The starting design is a helical minibinder of 65 residues, set against a gamma-glutamylcyclotransferase family protein from a Planctomycetota bacterium. All structures here are predictions, and every binding outcome is computed from them rather than measured.

Starting design: MKKTFAEKFMEKLEDVFDMDPDDALKELKKLFKVLSKRIKEKGDEDAAPLRAQVIFLQDEVKALQ

Target: MNPNDPLLLFVYGTLKRGERNHPLLMDEKYLGDTGTSPDYLLVDLGPYPGMVEKPLEGFSVQGELFEIPYKLIIELDKIEDAPFLFNLELITLADGSKAFSYLYKQSIEGGRILSEGVWQS

Predicted complex (target, then binder):
């Protein structure tokens, strides 16, 4: 497996097109808009959203799918303060396929649940 | 001939296939931390795809439980 080989990244927050961190993905292949399976919560945390697992009781989170090289996760980990604030994990998309995404790893206490599954700044 | 970090790591990863699910998840957690440290501290580009393989295996093992 080569650091230049592609992975699929699902983004739902500041990495989306038009959001402040999207320039990190500007040279990468945008594959389209999609949603997760209904197994997640999207939480507005103020300066950014967080997605957490909520198996069987969650919502579909709307976002964007990109094809990126494995090596790019070195820079993405820095932006996401991984593995402390966010961590790279596999998630299930609405069609049953898997993609990588950064899940929020801190308390969501005090955050606002976005039941529509959409975050924008 | 001296093995690379990646080659030595893949040998350890193969051992996971002989473990029961609980032991496999414990070992995968340790391997995840090793790779995360190399990525953060050394910017090791070869560790990035290896960590992705650990993530895939964690997902597969969880599905067996």
């Amino acid at each position: 497996m080569n650091p230049n080989d592609p992975l699929l990244l699902f983004v739902y927050g500041t990495l989306k097109r038009g959001e402040r961190n999207h320039p990190l993905l500007m040279d990468e292949k945008y594959l389209g808009d999609t949603g997760t399976s209904p197994d997640y919560l999207l939480v507005d945390l103020g300066p950014y959203p967080g997605m957490v697992e909520k198996p069987l009781e969650g919502f579909s989170v709307q976002g964007e799918l990109f094809e990126i090289p494995y090596k790019l996760i070195i820079e993405l980990d820095k932006i996401e303060d991984a593995p402390f604030l966010f961590n790279l994990e596999l998630i299930t998309l609405a069609d049953g396929s898997k993609a990588f995404s950064y899940l929020y790893k801190q308390s969501i206490e005090g955050g606002r649940i976005l039941s529509e599954g959409v975050w924008q700044s | 001939m001296k093995k690379t970090f990646a080659e030595k790591f893949m040998e350890k990863l193969e051992d996971v296939f002989d473990m029961d699910p609980d032991d496999a998840l414990k070992e995968l957690k340790k391997l995840f931390k090793v790779l995360s440290k190399r990525i953060k501290e050394k910017g090791d580009e070869d560790a990035a795809p290896l960590r992705a393989q650990v993530i895939f295996l964690q997902d597969e093992v969880k599905a067996l439980q």

Helix 3 of the binder supplies most of the interface. Near its beginning, E45 lies against target P3, K71 and I74, and A48 against target Y70 and I73. Binder P49 meets target M1, N2, P3 and Y70, while binder Q53 also touches that methionine. Farther along, A52 rests on target Y70 and F100, I55 on the target strand residues L88, E89, L90 and F100, and F56 on target L90 and F100.

Two salt bridges accompany this largely nonpolar packing. Binder R51 pairs with target D77, and binder D59 pairs with target K98 while leaning on target L90. From helix 2, F32 reaches target N87 and I39 reaches target I74. Each trial mutates the best binder so far, called the parent, and is compared with it.

Trial 1 makes K40→Q and P49→V. Put simply, the pair is predicted to make the binder stick more tightly. Position 40, in helix 2, has no lasting contact with the target before or after. V49 keeps the proline's target partners, while binder A48 loses target Y70. Valine may suit the helix because it restores a backbone NH and stays nonpolar, but neither mutation is tested alone. This variant becomes the parent.

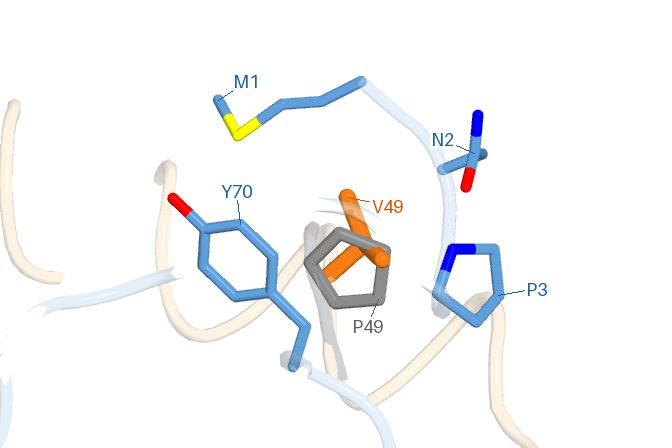
P49→V beside target M1, N2, P3 and Y70, with the old side chain gray, the new one orange and target residues blue. Throughout, dashed lines are the polar contacts of just the one model drawn; the discussion ignores those that don't recur across predictions.

Trial 2 combines I39→G, D46→E and F56→A. For this binder, predicted association is strongly disfavored relative to the parent, and no reliable placement emerges. The mutations remove the side chains that meet target I74, L90 and F100, and lengthen an acid that only grazes target P3. Glycine may also loosen helix 2, so the loss cannot be assigned to one position.

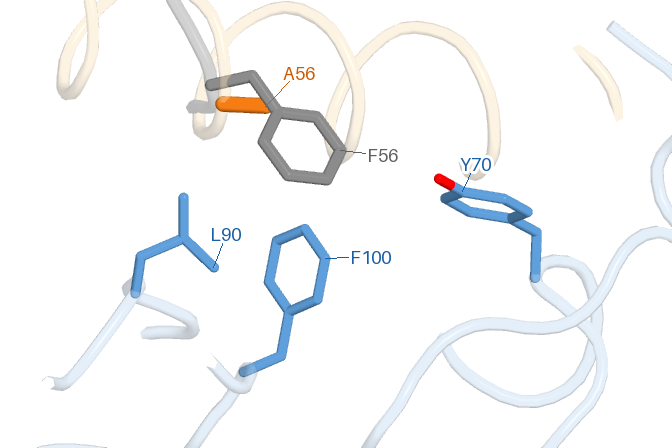
F56→A with target Y70, L90 and F100.

In trial 3, the A48→V, A52→V variant shows essentially unchanged predicted binding. Position 48 adds target Y70 and I74 to its contact with I73, and position 52 adds target M1 and L7 to Y70 and F100. Meanwhile, binder E45 lets go of target P3, K71 and I74. The gains and losses may cancel, and the parent is retained.

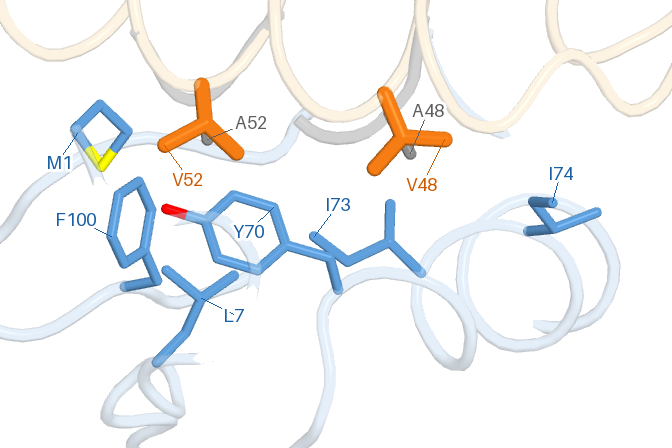
A48→V and A52→V among target M1, L7, Y70, I73, I74 and F100.

Trial 4 tests Q53→L with I55→L, and the computed verdict is detrimental. L53 merely brushes target M1, as the parent's glutamine does. L55 keeps target L88, E89 and F100 but loses L90, and binder E45 and V49 also shed contacts, although R51 and F56 gain some. Leucine branches farther from the backbone than isoleucine, which may change how the helix seats on the strands.

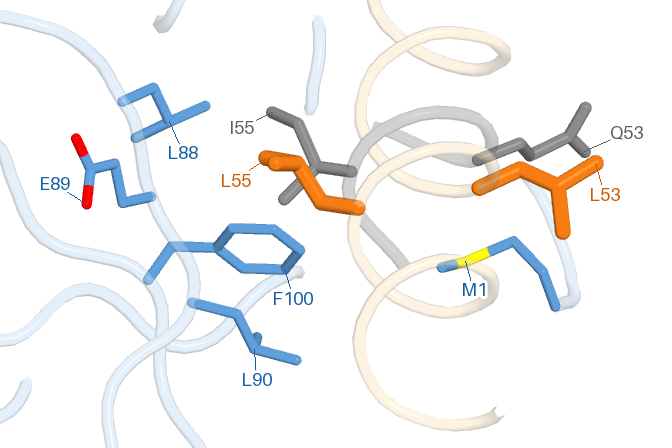
I55→L and Q53→L with target M1, L88, E89, L90 and F100.

Trial 5 makes R51→M together with Q53→L and I55→L. The resulting binder is expected to stick far less tightly than the parent, and it has no dependable pose. Only R51→M distinguishes it from trial 4. Methionine is long but uncharged, so the further decline plausibly reflects losing the salt bridge to target D77.

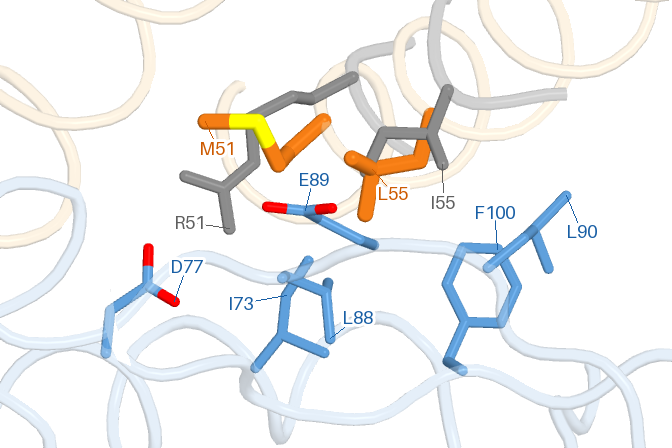
I55→L and R51→M laid onto the parent's pose, near target D77, L88, L90 and F100.

Trial 6 brings D46→S, I55→K and F56→H. Modelled association is heavily disfavored, and the binder's position becomes uncertain. In the parent, D46 is peripheral, whereas I55 and F56 cover target L90 and F100. Putting a charge and a polar ring against those oily side chains is probably costly, since both would have to give up water.

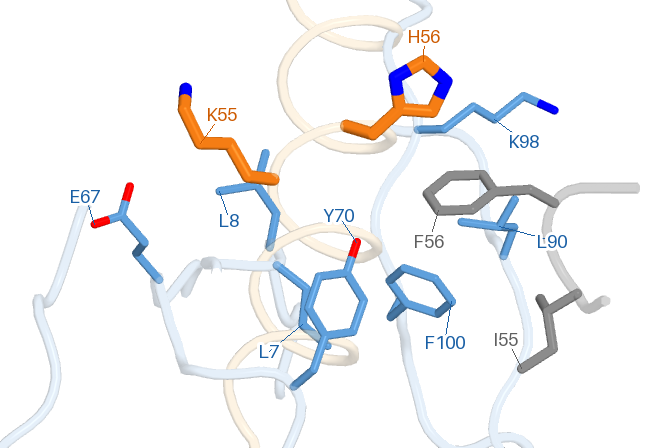
I55→K and F56→H laid onto the parent's pose, near target Y70, L90, K98 and F100.

In trial 7, the E45→I, D46→V, A48→P variant shows greatly reduced predicted binding. No trustworthy complex is available to reveal new contacts. Proline at 48, where alanine meets target I73, may distort helix 3. Removing two acids could also hurt, because negative charge tends to stabilize the beginning of a helix.

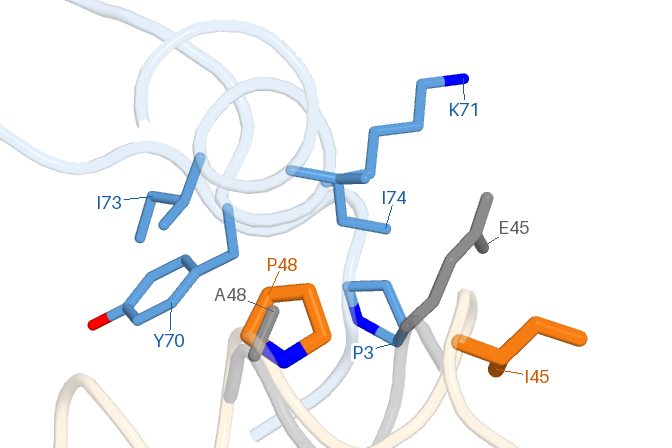
A48→P and E45→I with target P3, Y70, K71, I73 and I74.

Trial 8 pairs A52→F with D59→E, and the computed effect is severely detrimental, leaving no well-defined pose. Binder A52 sits against the rings of target Y70 and F100, where valine fits but another ring may not. The longer acid at 59 keeps its charge, yet could misalign the salt bridge with target K98.

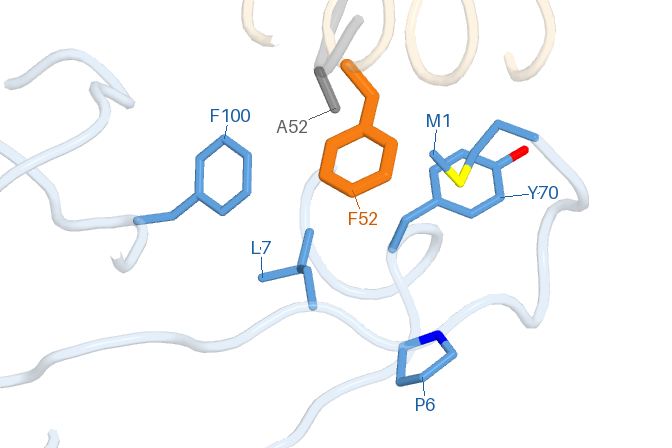
A52→F among target M1, P6, L7, Y70 and F100.

Trial 9 makes E45→Y and R51→L. In short, these are predicted to make the binder hold far less tightly, and its placement is unresolved. Tyrosine brings a bulky ring to the site beside target P3, K71 and I74. Leucine cannot pair with target D77, which echoes trial 5, although either mutation could contribute.

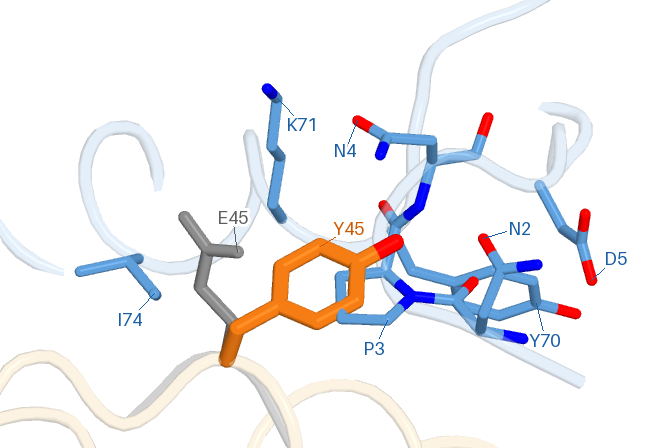
E45→Y laid onto the parent's pose, near target P3, Y70, K71 and I74.

For the trial 10 binder, carrying A52→R and Q53→E, predicted association is much less favorable than the parent's. No convincing pose is found. Binder Q53 has little contact with target M1 to lose, so the likelier difficulty is fitting a long, charged arginine into alanine's place against target Y70 and F100.

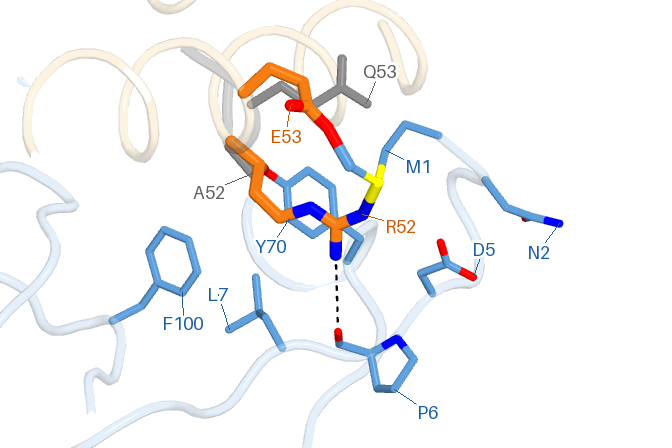
A52→R and Q53→E with target M1, L7, Y70 and F100.

In trial 11, the F32→Y, A52→E variant shows much weaker modelled binding. Y32 stays on target N87 and adds a hydrogen bond to the backbone of target L88, while E52 meets target M1, Y70 and F100. Binder K62 also gains a salt bridge to target E53, though contacts with target K71 and N2 are lost. The cost of burying a carboxylate among nonpolar groups may outweigh the new polar bonds.

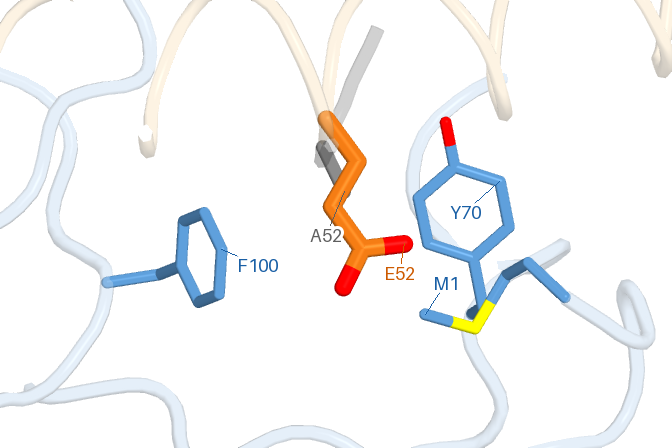
A52→E against target M1, Y70 and F100.

Trial 12 tests V49→T with I55→V, and the predicted verdict is strongly detrimental. The binder cannot be placed with confidence. Threonine has valine's shape but brings a hydroxyl to the patch around target P3 and Y70, while valine at 55 offers the target strands a shorter side chain. Either could weaken nonpolar packing.

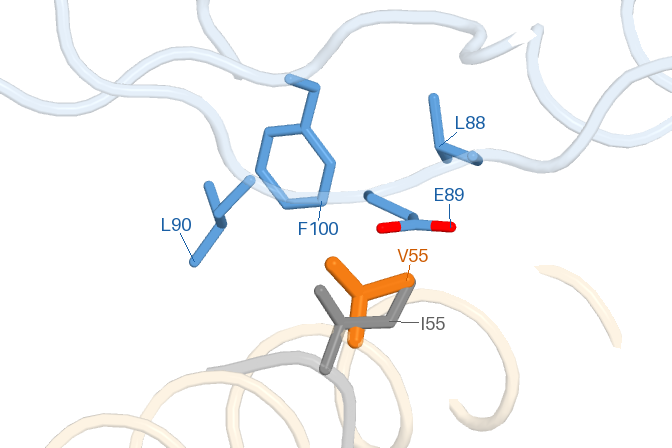
I55→V with target L88, E89, L90 and F100.

Trial 13 makes V49→I and I55→V. Put simply, this binder is expected to stick much less tightly. I49 retains target M1, N2, P3 and Y70, but V55 no longer reaches target L88. Because this trial and the previous one share I55→V, shortening that side chain is the natural suspect, though position 49 changes in both.

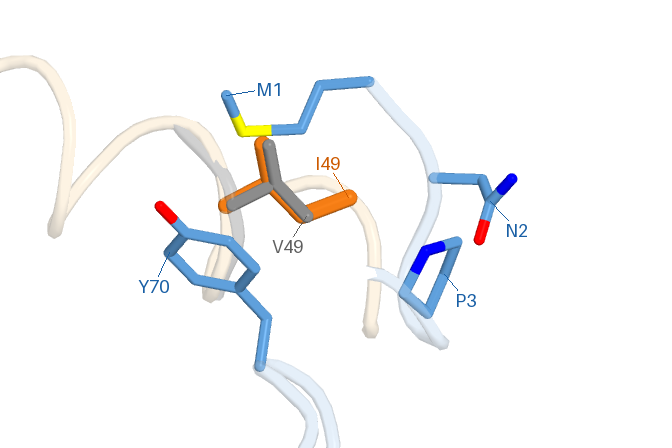
V49→I beside target M1, N2, P3 and Y70.

Trial 14 combines S36→F and Q53→K, and computed association is strongly disfavored. In helix 2, a serine that skims target P83 becomes a ring lying on target D77, A82 and P83. K53 remains marginal at target M1, and binder R51 gains a hydrogen bond to target N87. The added contacts do not explain the decline.

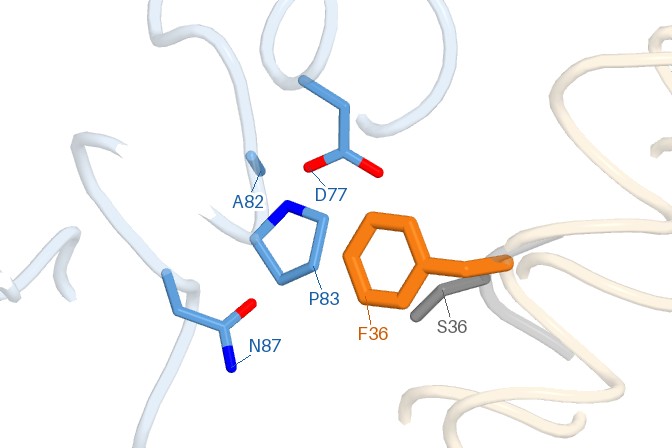
S36→F with target D77, A82, P83 and N87.

In trial 15, the D46→P, A48→R variant shows sharply reduced predicted binding. P46 makes no persistent contact, and R48 leaves target I73 to lie against target K78 and hydrogen bond to the backbone of target A82. The binder shifts, separating its F32, I39 and E45 from target N87, I74 and P3, respectively. Arginine may be too long and polar for the original site.

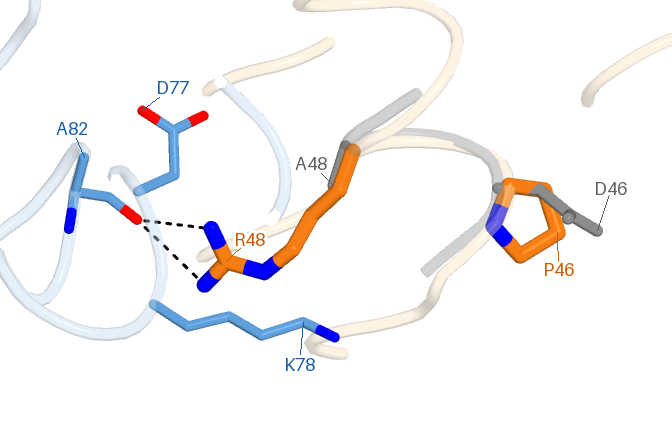
A48→R and D46→P near target D77, K78 and A82, with the parent laid onto the new pose.

Trial 16 introduces E45→T, A48→I and V49→F, and the modelled effect is highly detrimental. I48 covers target Y70, I73 and I74, and F49 keeps the valine's partners. However, T45 falls out of steady contact, and binder I39 loses target I74. Two enlarged neighbors may keep this end of the helix from settling, though their effects are not separated.

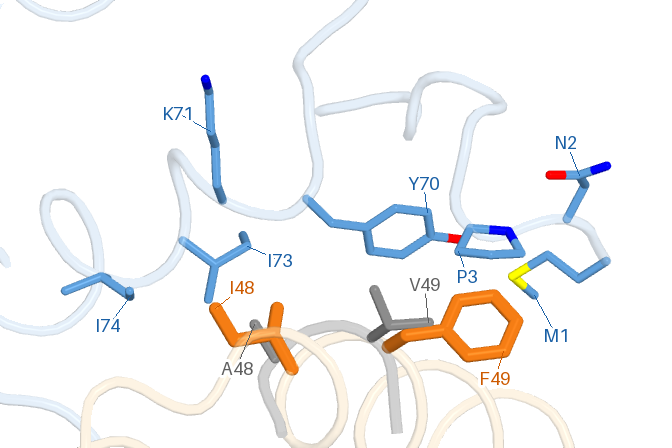
V49→F and A48→I among target M1, P3, Y70, I73 and I74.

Trial 17 makes E45→R, R51→S and A52→G. Together they are predicted to loosen the binder's hold greatly, and no credible pose remains. Arginine puts a positive charge near target K71, serine cannot form the salt bridge to target D77, and glycine removes the methyl group facing target Y70 and F100. Any of these could matter.

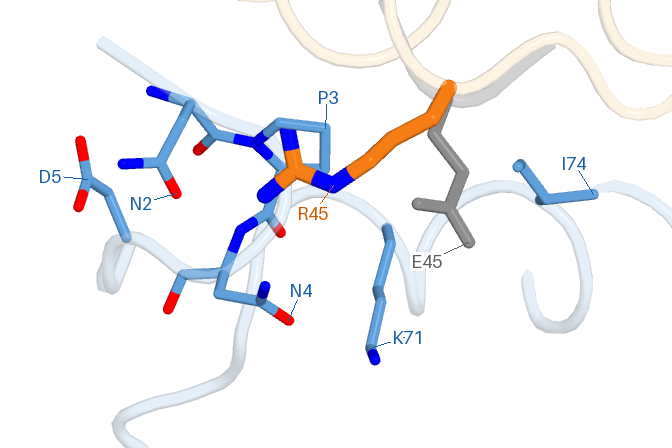
E45→R laid onto the parent's pose, near target P3, D5, K71 and I74.

For the trial 18 binder, carrying D44→M, A48→L and F56→L, predicted association falls far below the parent's. Loop position 44 loses its faint contact with target I74, and L56 keeps target L90 and F100. L48 spreads over target Y70, K71, I73 and I74, while binder E45 loses target K71 and I74 and binder A52 loses target F100. Leucine at 48 may take up room at its neighbors' expense.

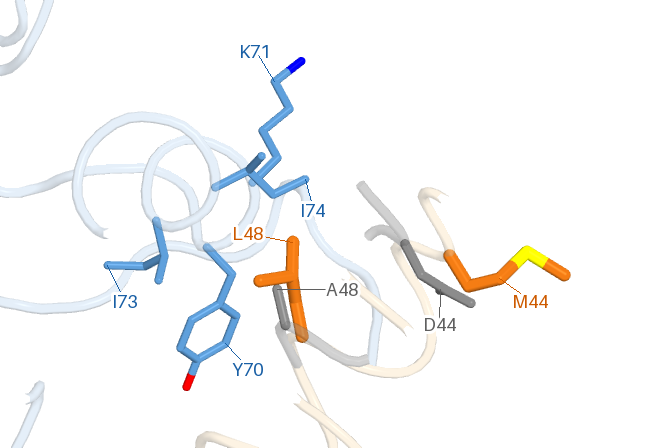
A48→L and D44→M with target Y70, K71, I73 and I74.

In trial 19, the L35→S, A48→V, F56→A variant shows improved predicted binding and becomes the parent. Position 35, in helix 2, has no stable target contact in either form. V48 extends from target I73 to Y70 and I74, whereas A56 gives up target F100 and scarcely reaches L90. Binder I39 and E45 lose target I74, and binder I55 loses target L90.

Valine may be a good size for the nonpolar patch on the target helix, but it also appears in the neutral trial 3 and cannot take sole credit. The result does suggest that neither F56→A in trial 2 nor the lost contact with target L90 in trial 4 is a sufficient explanation for those declines.

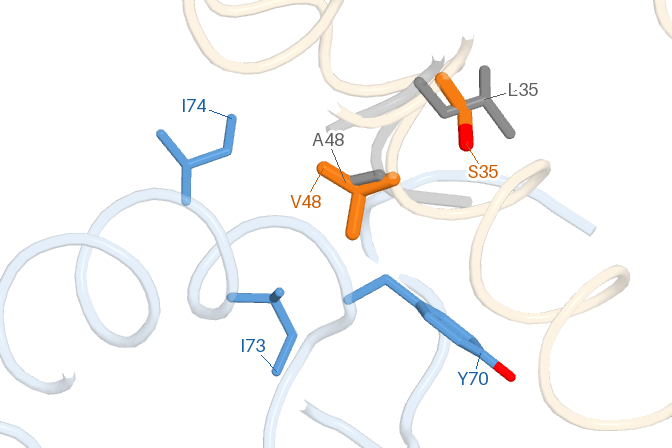
A48→V and L35→S, shown with target Y70, I73 and I74.

The trial 19 variant is the best design overall. It carries L35→S, K40→Q, A48→V, P49→V and F56→A, has a confidently modelled interface, and is predicted to bind far better than the starting design.

Final design: MKKTFAEKFMEKLEDVFDMDPDDALKELKKLFKVSSKRIQEKGDEDAVVLRAQVIALQDEVKALQ

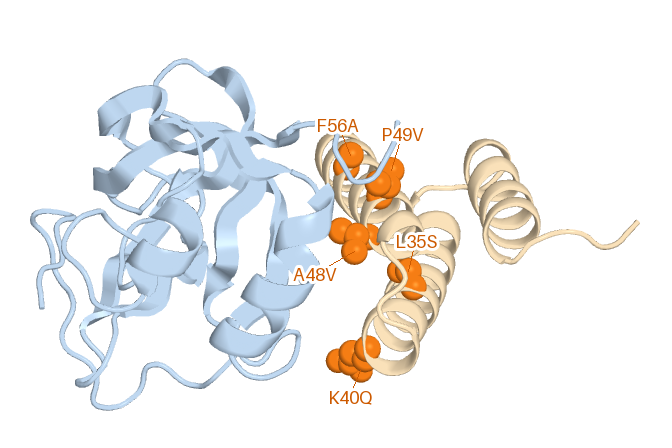
The final complex, with the target pale blue, the binder pale orange and side chains that differ from the start as orange spheres.

Against this target, the predictions favor a helix with compact nonpolar side chains and two well-placed charges. Binder V48 fits target Y70, I73 and I74, and binder V49 covers the target's N-terminal residues and Y70. Position 52 suits alanine, or perhaps valine, against target Y70 and F100. Position 55 suits isoleucine against target L88, E89 and F100, as every variant replacing it fares worse. Arginine at 51 is favored opposite target D77. The best design also keeps D59 paired with target K98, F32 on target N87 and E45 beside target P3 and K71, while doing without a ring at 56.

The predictions disfavor variants that remove the charge at 51, put charge at 48, 52 or 55, place rings at 49 or 52, enlarge 48 beyond valine, or introduce glycine or proline into the contacting helices. Since the mutations come in groups, most of these preferences are inferences. Additional contacts alone do not assure better predicted binding, which appears to depend on side chains that fit without unseating the helix.